# An antibody Fv against a Thiotrichaceae transcriptional regulator

A tryptophan on one of its helices is the landmark of this site on a transcriptional regulator from Thiotrichaceae. The starting antibody Fv surrounded that ring, while its long CDR-H3 loop reached across to a strand of the target. All structures here were models, and all binding outcomes were predicted from them rather than measured.

Target: MRTLTISLMDSQSAMRDMRQSAIRAWKTGEYQDEALTYATPAQLFKVFTLERWEIIACLQQQAKPISLLELSRLLGVSTQHLQEDLDVLLAEGVVERNANGISTPYAAIHTDFTLKKAA

Starting Fv: VH: QVQLQQSGAEVKKPGESLKISCKGSGYTFTEYLIGWVRQMPGKGLEWMGIIYPEDSDARYSPSFQGQVTISADKSISTAYMQWSSLKASDTAMYYCARTLLMVWIGNRYRLSLAFDIWGQGTMVTVSS VL: DIQMTQSPSTLSASVGDRVTITCRASQSIYKNLAWYQQKPGKAPKLLIYQATNLESGVPSRFSGSESGTEFTLTISSLQPDDFATYYCQQDYKEPLTFGQGTKLEIK

In silico complex, binder last:
């Protein structure tokens, strides 16, 4: 099972929180866990829109890779709009596409961040 | 500056007990893992175990399980290795080392148990 | 347990040489490999982590690479300060294990 953590790297406290996440991975034996970081919340939410979270959630429900047309049907979104969102998710590595179809390699996605007044 | 300061060299006889120390400074000691590495005279490096000082959760190499005790006192930023009954075969240099813990690969990070800061070592000599 | 096999055991070279030290894992460890330098009477020093990433303060003449289960440390132009023993270490799973070491000697 692969887990992706999505987080911010914007302060010393954020670095401390990430070290604590690494300790939890060590305790559970999940050494291969990955984290995807963004400098600001605005950058994160530009990538992970409401629609893109729906795409990810849909792909996590599928037992095997599915086609663009099938995904379009499941979400009720045109293939053109869907491809635009998929291009972003593919570039970030959150979804994959190959000859078998579209899928996500992450069974779990963990998000943990705090919006704080700048120091 | 970040450093690990180990206790001084020890000359002991078989059957004696020993506790050696590793004090961290220049960083928050409880935020990282501390590993212990043995180097027998003229030999390579052997991982003995690792501890999280915040809660004293320790893990041991199977080769050392039951032969040493790894502990920590977070109030003084110090980790320990202890023998209840030394053997001549325990003659070696003993290092403590801090893990990197997390490393960056592009915009992704991973757990790493590579050791970025090492103590100077404690030479333990056990002879009749 | 994952065995790490280094070669050669001893390497003689001259200042300015390009040298290569190899470490092979007994199973896939992906990029979970570190390289250390150790001089006589001194603690090991981390050179490279995650197979290819240079630790802060390590000269750029050091580099790491990997192909499958084979990992390579390269020194592009050997300096007098580089004569030491080198160890690889896997951190893919516990027990953490080191290679046997490669002693780099002056020719």
């Amino acid at each position: 099972m692969r887990t992706l953590t999505i987080s911010l790297m914007d302060s010393q406290s954020a670095m401390r929180d990430m070290r604590q996440s690494a300790i939890r991975a060590w305790k559970t034996g999940e050494y291969q866990d990955e984290a995807l970081t963004y400098a600001t919340p605005a950058q994160l939410f530009k990538v992970f829109t409401l629609e893109r979270w729906e795409i990810i959630a849909c792909l996590q429900q599928q037992a095997k890779p599915i086609s663009l047309l099938e995904l379009s049907r499941l979400l009720g979104v045109s293939t053109q709009h869907l491809q635009e969102d998929l291009d972003v998710l593919l570039a970030e590595g959150v979804v994959e596409r190959n000859a078998n179809g579209i899928s996500t390699p992450y069974a779990a996605i963990h998000t943990d961040f705090t919006l704080k007044k700048a120091a | 500056q970040v450093q690990l300061q180990q206790s001084g060299a020890e000359v002991k006889k078989p059957g004696e007990s020993l506790k050696i120390s590793c004090k961290g400074s220049g960083y928050t000691f409880t935020e990282y893992l501390i590993g212990w590495v043995r180097q027998m005279p003229g030999k390579g490096l052997e991982w003995m175990g690792i501890i999280y000082p915040e809660d004293s959760d320790a893990r041991y190499s199977p080769s050392f399980q039951g032969q040493v005790t790894i502990s920590a006192d977070k109030s003084i930023s110090t980790a320990y290795m202890q023998w209840s009954s030394l053997k001549a075969s325990d003659t070696a240099m003993y290092y403590c080392a801090r893990t990197l813990l997390m490393v960056w690969i592009g915009n992704r990070y991973r757990l790493s148990l590579a050791f970025d800061i090492w103590g100077q070592g404690t030479m333990v000599t056990v002879s009749s | 347990d994952i065995q790490m096999t280094q070669s050669p055991s001893t390497l003689s070279a001259s200042v300015g040489d390009r040298v290569t030290i190899t470490c092979r894992a007994s199973q896939s460890i992906y990029k979970n490999l570190a390289w250390y330098q150790q001089k006589p009477g001194k603690a090991p020093k981390l050179l490279i982590y995650q197979a290819t990433n240079l630790e802060s303060g390590v000269p750029s003449r050091f580099s790491g690479s990997e192909s499958g289960t084979e990992f390579t440390l390269t020194i592009s132009s050997l300096q007098p300060d580089d004569f030491a023993t080198y160890y690889c270490q896997q951190d893919y799973k516990e027990p953490l294990t080191f290679g046997q070491g490669t002693k780099l000697e002056i020719k």

Heavy-chain Leu33, Ile50, Tyr52 and Arg59 were among the residues enclosing target Trp26, and heavy-chain Asn107 and Tyr109 paired backbone to backbone with target Thr37 and Ala35. Numbering is sequential along each chain. Each design was compared with its parent, the best design up to that point.

## CDR-H2 and the target helix

The first design combined heavy-chain Arg59Gln and Leu101Phe with light-chain Asp91Leu, and was predicted to weaken binding. In the parent, Arg59 hydrogen-bonded to the backbone of target Trp26 and Lys27, Leu101 lay against target Arg19, Ala22 and Ile23, and Asp91 grazed target Tyr31. The variant could not be placed reliably, and no single edit could be blamed. It was dropped.

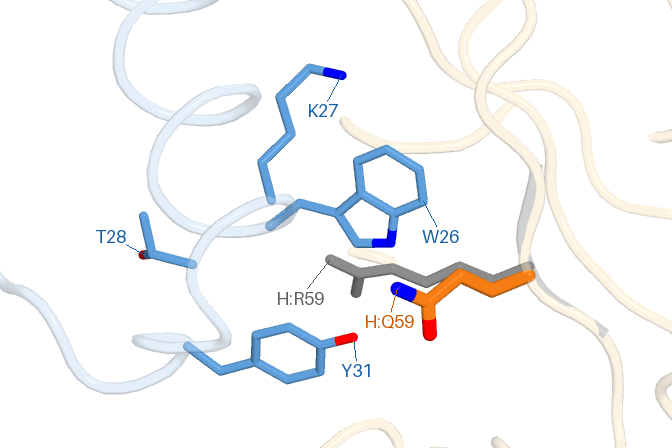
Heavy-chain Arg59Gln is overlaid on the parent's pose near target Trp26, Lys27 and Tyr31, with the old side chain gray, the new one orange and target residues blue. Only one of the repeated predictions is pictured each time, with dashes for its possible hydrogen bonds; the discussion ignores those that don't recur across predictions.

Heavy-chain Tyr52Thr, made alone, scored below the parent and was discarded. The tyrosine had rested against target Ile23, Trp26 and Lys27. Threonine is probably too short to cover that surface, though there was no dependable model of its contacts.

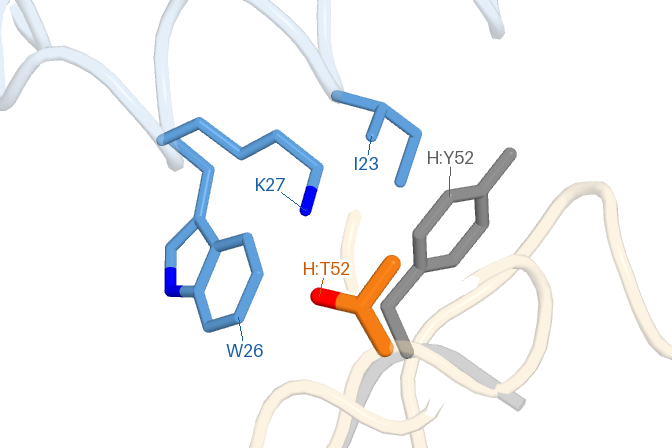
Heavy-chain Tyr52Thr is overlaid on the parent's pose beside target Ile23, Trp26 and Lys27.

## Charged contacts on the strand and helix

Heavy-chain Tyr32Ala and Arg108Ala with light-chain Asn32Tyr were predicted to be tolerated, scoring about level with the parent, which stayed. Arg108 had formed a salt bridge with target Glu34 and hydrogen bonds to target Tyr106 and the Glu92 backbone; alanine simply touched target Leu36. Heavy-chain position 32 lost target Arg19, while the new light-chain tyrosine met target Tyr31. The arginine's polar network may have been dispensable, or its loss offset.

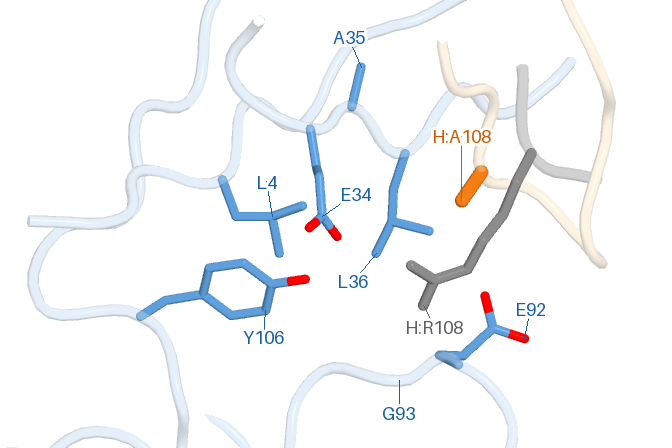
Heavy-chain Arg108Ala is shown with target Glu34, Leu36, Glu92 and Tyr106.

Heavy-chain Tyr52Glu, Asp57Tyr and Arg110His left predicted binding about unchanged and were not kept. The salt bridge to target Lys27 passed from Asp57 to Glu52, and Tyr57 lay against target Trp26 and Lys27. The loop thus still offered an acid and an aromatic ring, which may explain the tie. His110 touched target Glu34 without the arginine's salt bridge.

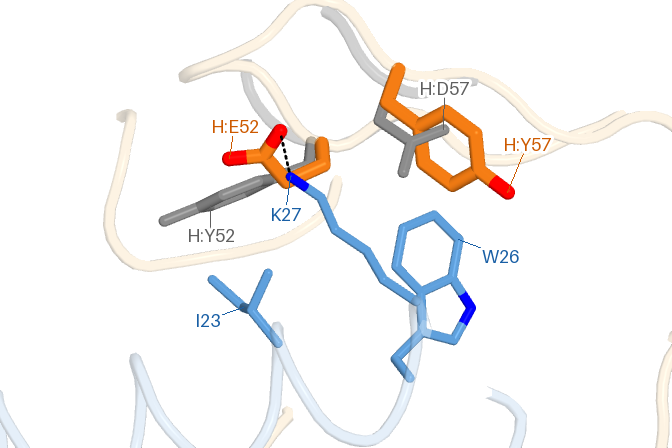
Heavy-chain Tyr52Glu and Asp57Tyr appear by target Ile23, Trp26 and Lys27, with the parent overlaid on the new pose.

## CDR-H3 and its surroundings

Heavy-chain Arg108Leu was predicted to strengthen binding and became the parent. Leucine traded the arginine's polar bonds for contact with target Leu36 and Gly93, suggesting that this patch suits a nonpolar side chain, which is cheaper to remove from water. Elsewhere, heavy-chain Arg59 and Arg110 gained hydrogen bonds to target Tyr31 and Gln32, respectively.

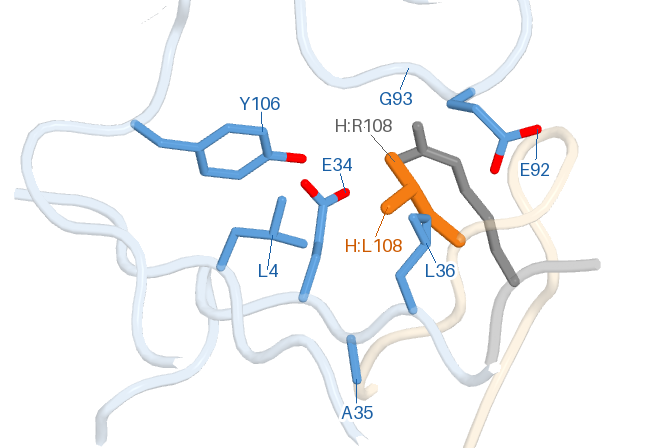
Heavy-chain Arg108Leu is shown among target Glu34, Leu36, Gly93 and Tyr106.

Heavy-chain Glu31Lys, Asp57Gln and Leu111Met were together favored by the calculation, and all were carried forward. The pose shifted: Met111 kept target Ala25 and Tyr31, left Ala22 and Trp26, and reached Gln32. Heavy-chain Leu101 now met target Ala25 and Trp26, and heavy-chain Asp55 hydrogen-bonded to that tryptophan. Yet salt bridges to target Arg19 and Lys27 disappeared, and Lys31 sat near the like-charged Arg19. The new fit may have outweighed those costs, but no edit could be credited alone.

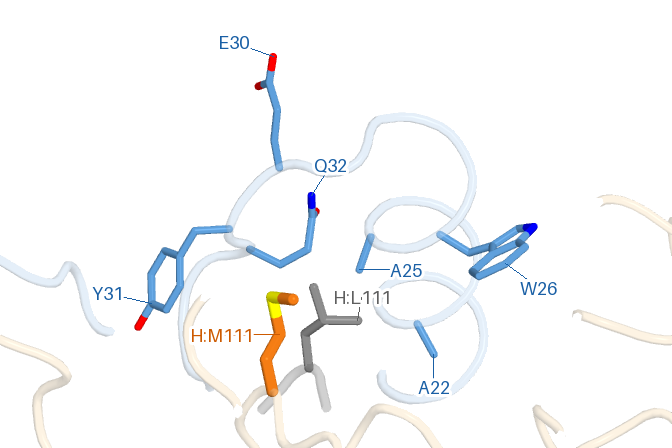
Heavy-chain Leu111Met is shown with target Ala22, Ala25, Trp26, Tyr31 and Gln32.

Heavy-chain Tyr109Phe was predicted to diminish binding, so tyrosine stayed. Phenylalanine retained contact with target Met18 and the backbone bond to Ala35, but lost Ser21 and the hydrogen bonds to Asp17. The tyrosine hydroxyl probably helped tie the loop to the target helix.

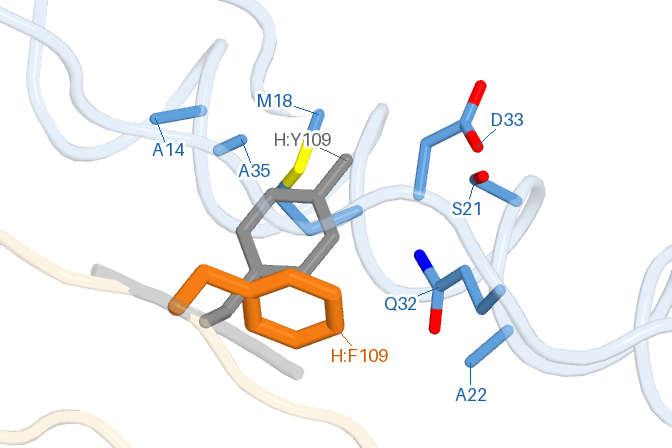
Heavy-chain Tyr109Phe is shown near target Met18, Ser21 and Ala35.

Heavy-chain Leu108Met scored above the parent and replaced it. Leucine had by then touched only target Leu36, whereas methionine also reached Glu34, Gly93 and Tyr106. Its longer, flexible chain seemed to fill the patch better without restoring a charge. Heavy-chain Asn107 gained a hydrogen bond to target Glu92, although heavy-chain Arg110 lost its salt bridge to target Glu34.

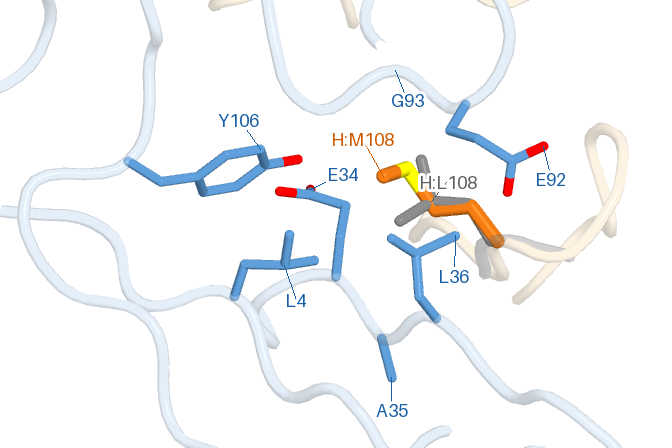
Heavy-chain Leu108Met is shown among target Glu34, Leu36, Gly93 and Tyr106.

## Around target Trp26 and Met18

Heavy-chain Tyr52Asp was strongly disfavored by the calculation and set aside. Aspartate still touched target Trp26 and added a salt bridge to Lys27, but the tryptophan lost its hydrogen bond with heavy-chain Asp55 and its contact with heavy-chain Leu101. An ion pair was apparently a poor substitute for a broad ring here.

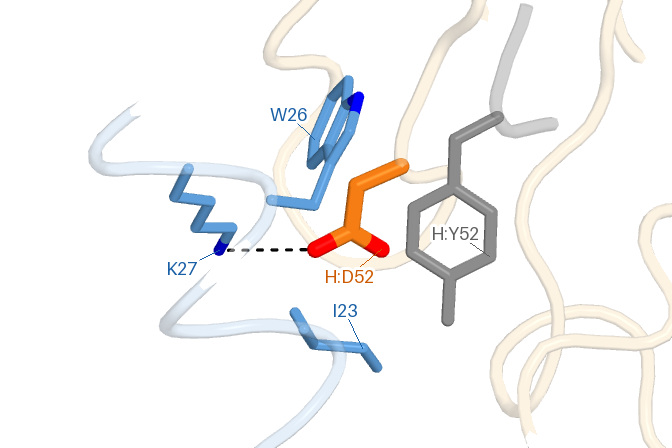
Heavy-chain Tyr52Asp is shown beside target Ile23, Trp26 and Lys27.

With heavy-chain Tyr109Asn, the design scored far below the parent, which was retained. The backbone bond to target Ala35 and contact with Met18 survived, but contacts with Asp17 and Ser21 did not. Although polar, asparagine presumably lacked the reach to replace tyrosine.

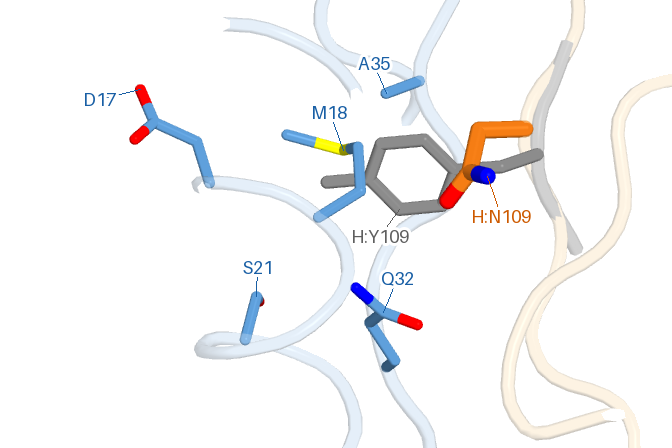
Heavy-chain Tyr109Asn is shown with target Asp17, Met18, Ser21 and Ala35.

The combination of heavy-chain Leu33Met, Arg59Trp and Tyr109Ile was predicted to be very damaging and went no further. In a shifted pose, Met33 met target Ile23 instead of Trp26, and Trp59 lacked the arginine's hydrogen bond to the target backbone. Ile109 lay against target Ala14, Met15 and Met18, with no bond to Asp17. Any of these changes could have contributed.

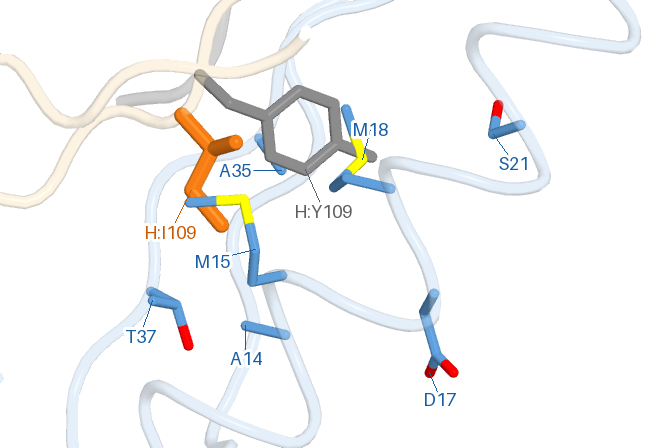
Heavy-chain Tyr109Ile is shown near target Ala14, Met15, Asp17 and Met18.

Heavy-chain Ile50Met was predicted to weaken binding greatly and was rejected. Both side chains touched target Trp26, so their own contacts did not explain the result. Heavy-chain Asp55 and Leu101 lost their hold on that tryptophan, hinting that the branched isoleucine had supported the surrounding fit.

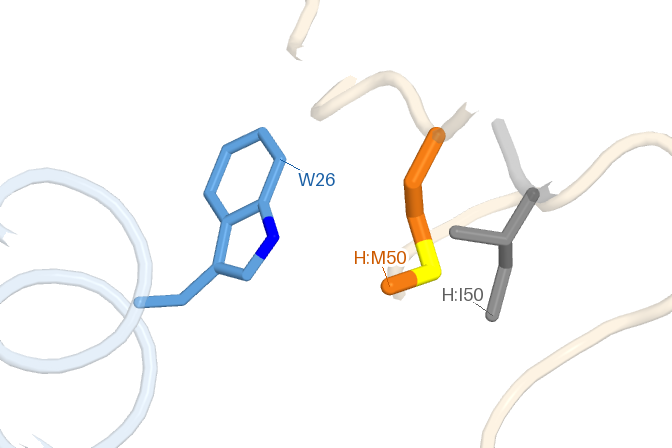
Heavy-chain Ile50Met is shown beside target Trp26.

Heavy-chain Tyr109Ala scored far below the parent and was not kept. Alanine preserved the backbone pairing with target Ala35 and touched Met18, but missed Asp17 and Ser21. Strand pairing apparently could not compensate for losing both ring and hydroxyl.

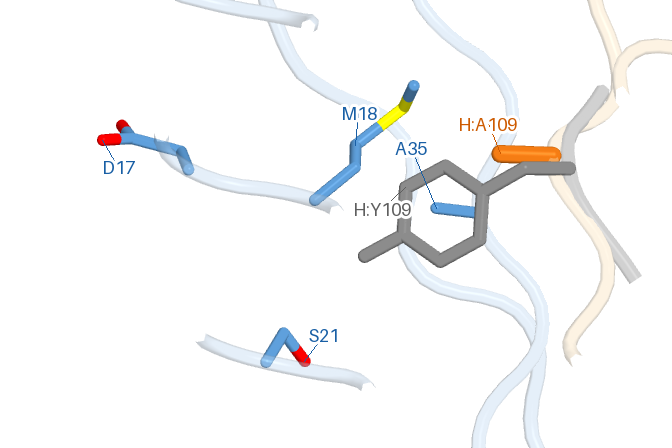
Heavy-chain Tyr109Ala is shown with target Asp17, Met18, Ser21 and Ala35.

Together, heavy-chain Arg59Lys, Leu101Gly and Arg110Tyr were predicted to diminish binding sharply, leaving the parent in place. Lysine kept the hydrogen bond to the target Trp26 backbone. The pose moved, however, with Gly101 giving up target Ala22 and Trp26, and Tyr110 giving up target Glu34. Loss of the leucine's nonpolar surface was a plausible cause, but was not isolated.

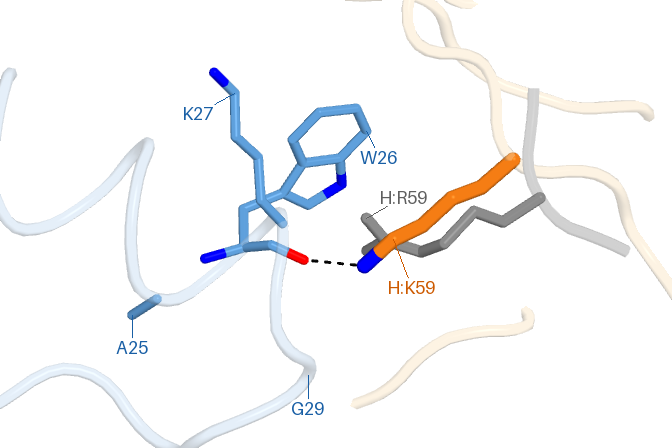
Heavy-chain Arg59Lys is shown near target Ala25, Trp26, Lys27 and Gly29.

## The whole interface

The best design carried heavy-chain Glu31Lys, Asp57Gln, Arg108Met and Leu111Met, with no light-chain edits. It scored far above the start, and its interface was modeled with confidence.

Final Fv: VH: QVQLQQSGAEVKKPGESLKISCKGSGYTFTKYLIGWVRQMPGKGLEWMGIIYPEDSQARYSPSFQGQVTISADKSISTAYMQWSSLKASDTAMYYCARTLLMVWIGNMYRMSLAFDIWGQGTMVTVSS VL: DIQMTQSPSTLSASVGDRVTITCRASQSIYKNLAWYQQKPGKAPKLLIYQATNLESGVPSRFSGSESGTEFTLTISSLQPDDFATYYCQQDYKEPLTFGQGTKLEIK

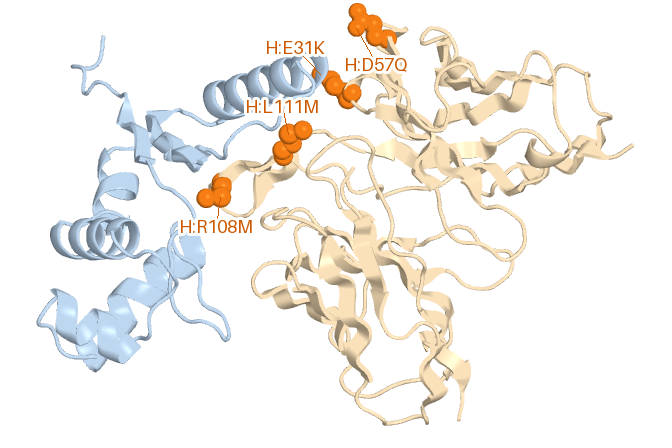
The final complex is shown with the target pale blue, the binder pale orange and side chains that differ from the start as orange spheres.

The predictions favored enclosing target Trp26 with heavy-chain Leu33, Ile50, Tyr52 and Leu101, backed by hydrogen bonds from heavy-chain Asp55 and Arg59. Among these, single edits supported the branched isoleucine at 50 and the aromatic ring at 52. In CDR-H3, they favored tyrosine at 109, linking the target strand to Asp17 and Met18 on the helix, and a long nonpolar side chain at 108, with methionine the best of those tried against target Leu36, Gly93 and Tyr106. The heavy-chain edits at 31, 57 and 111 were supported only as a set.

The calculations argued against replacing heavy-chain Tyr109, putting methionine at 50, or shrinking Tyr52 on its own. Salt bridges were a poor guide: predicted binding improved in designs that lost them and fell steeply in one that added them.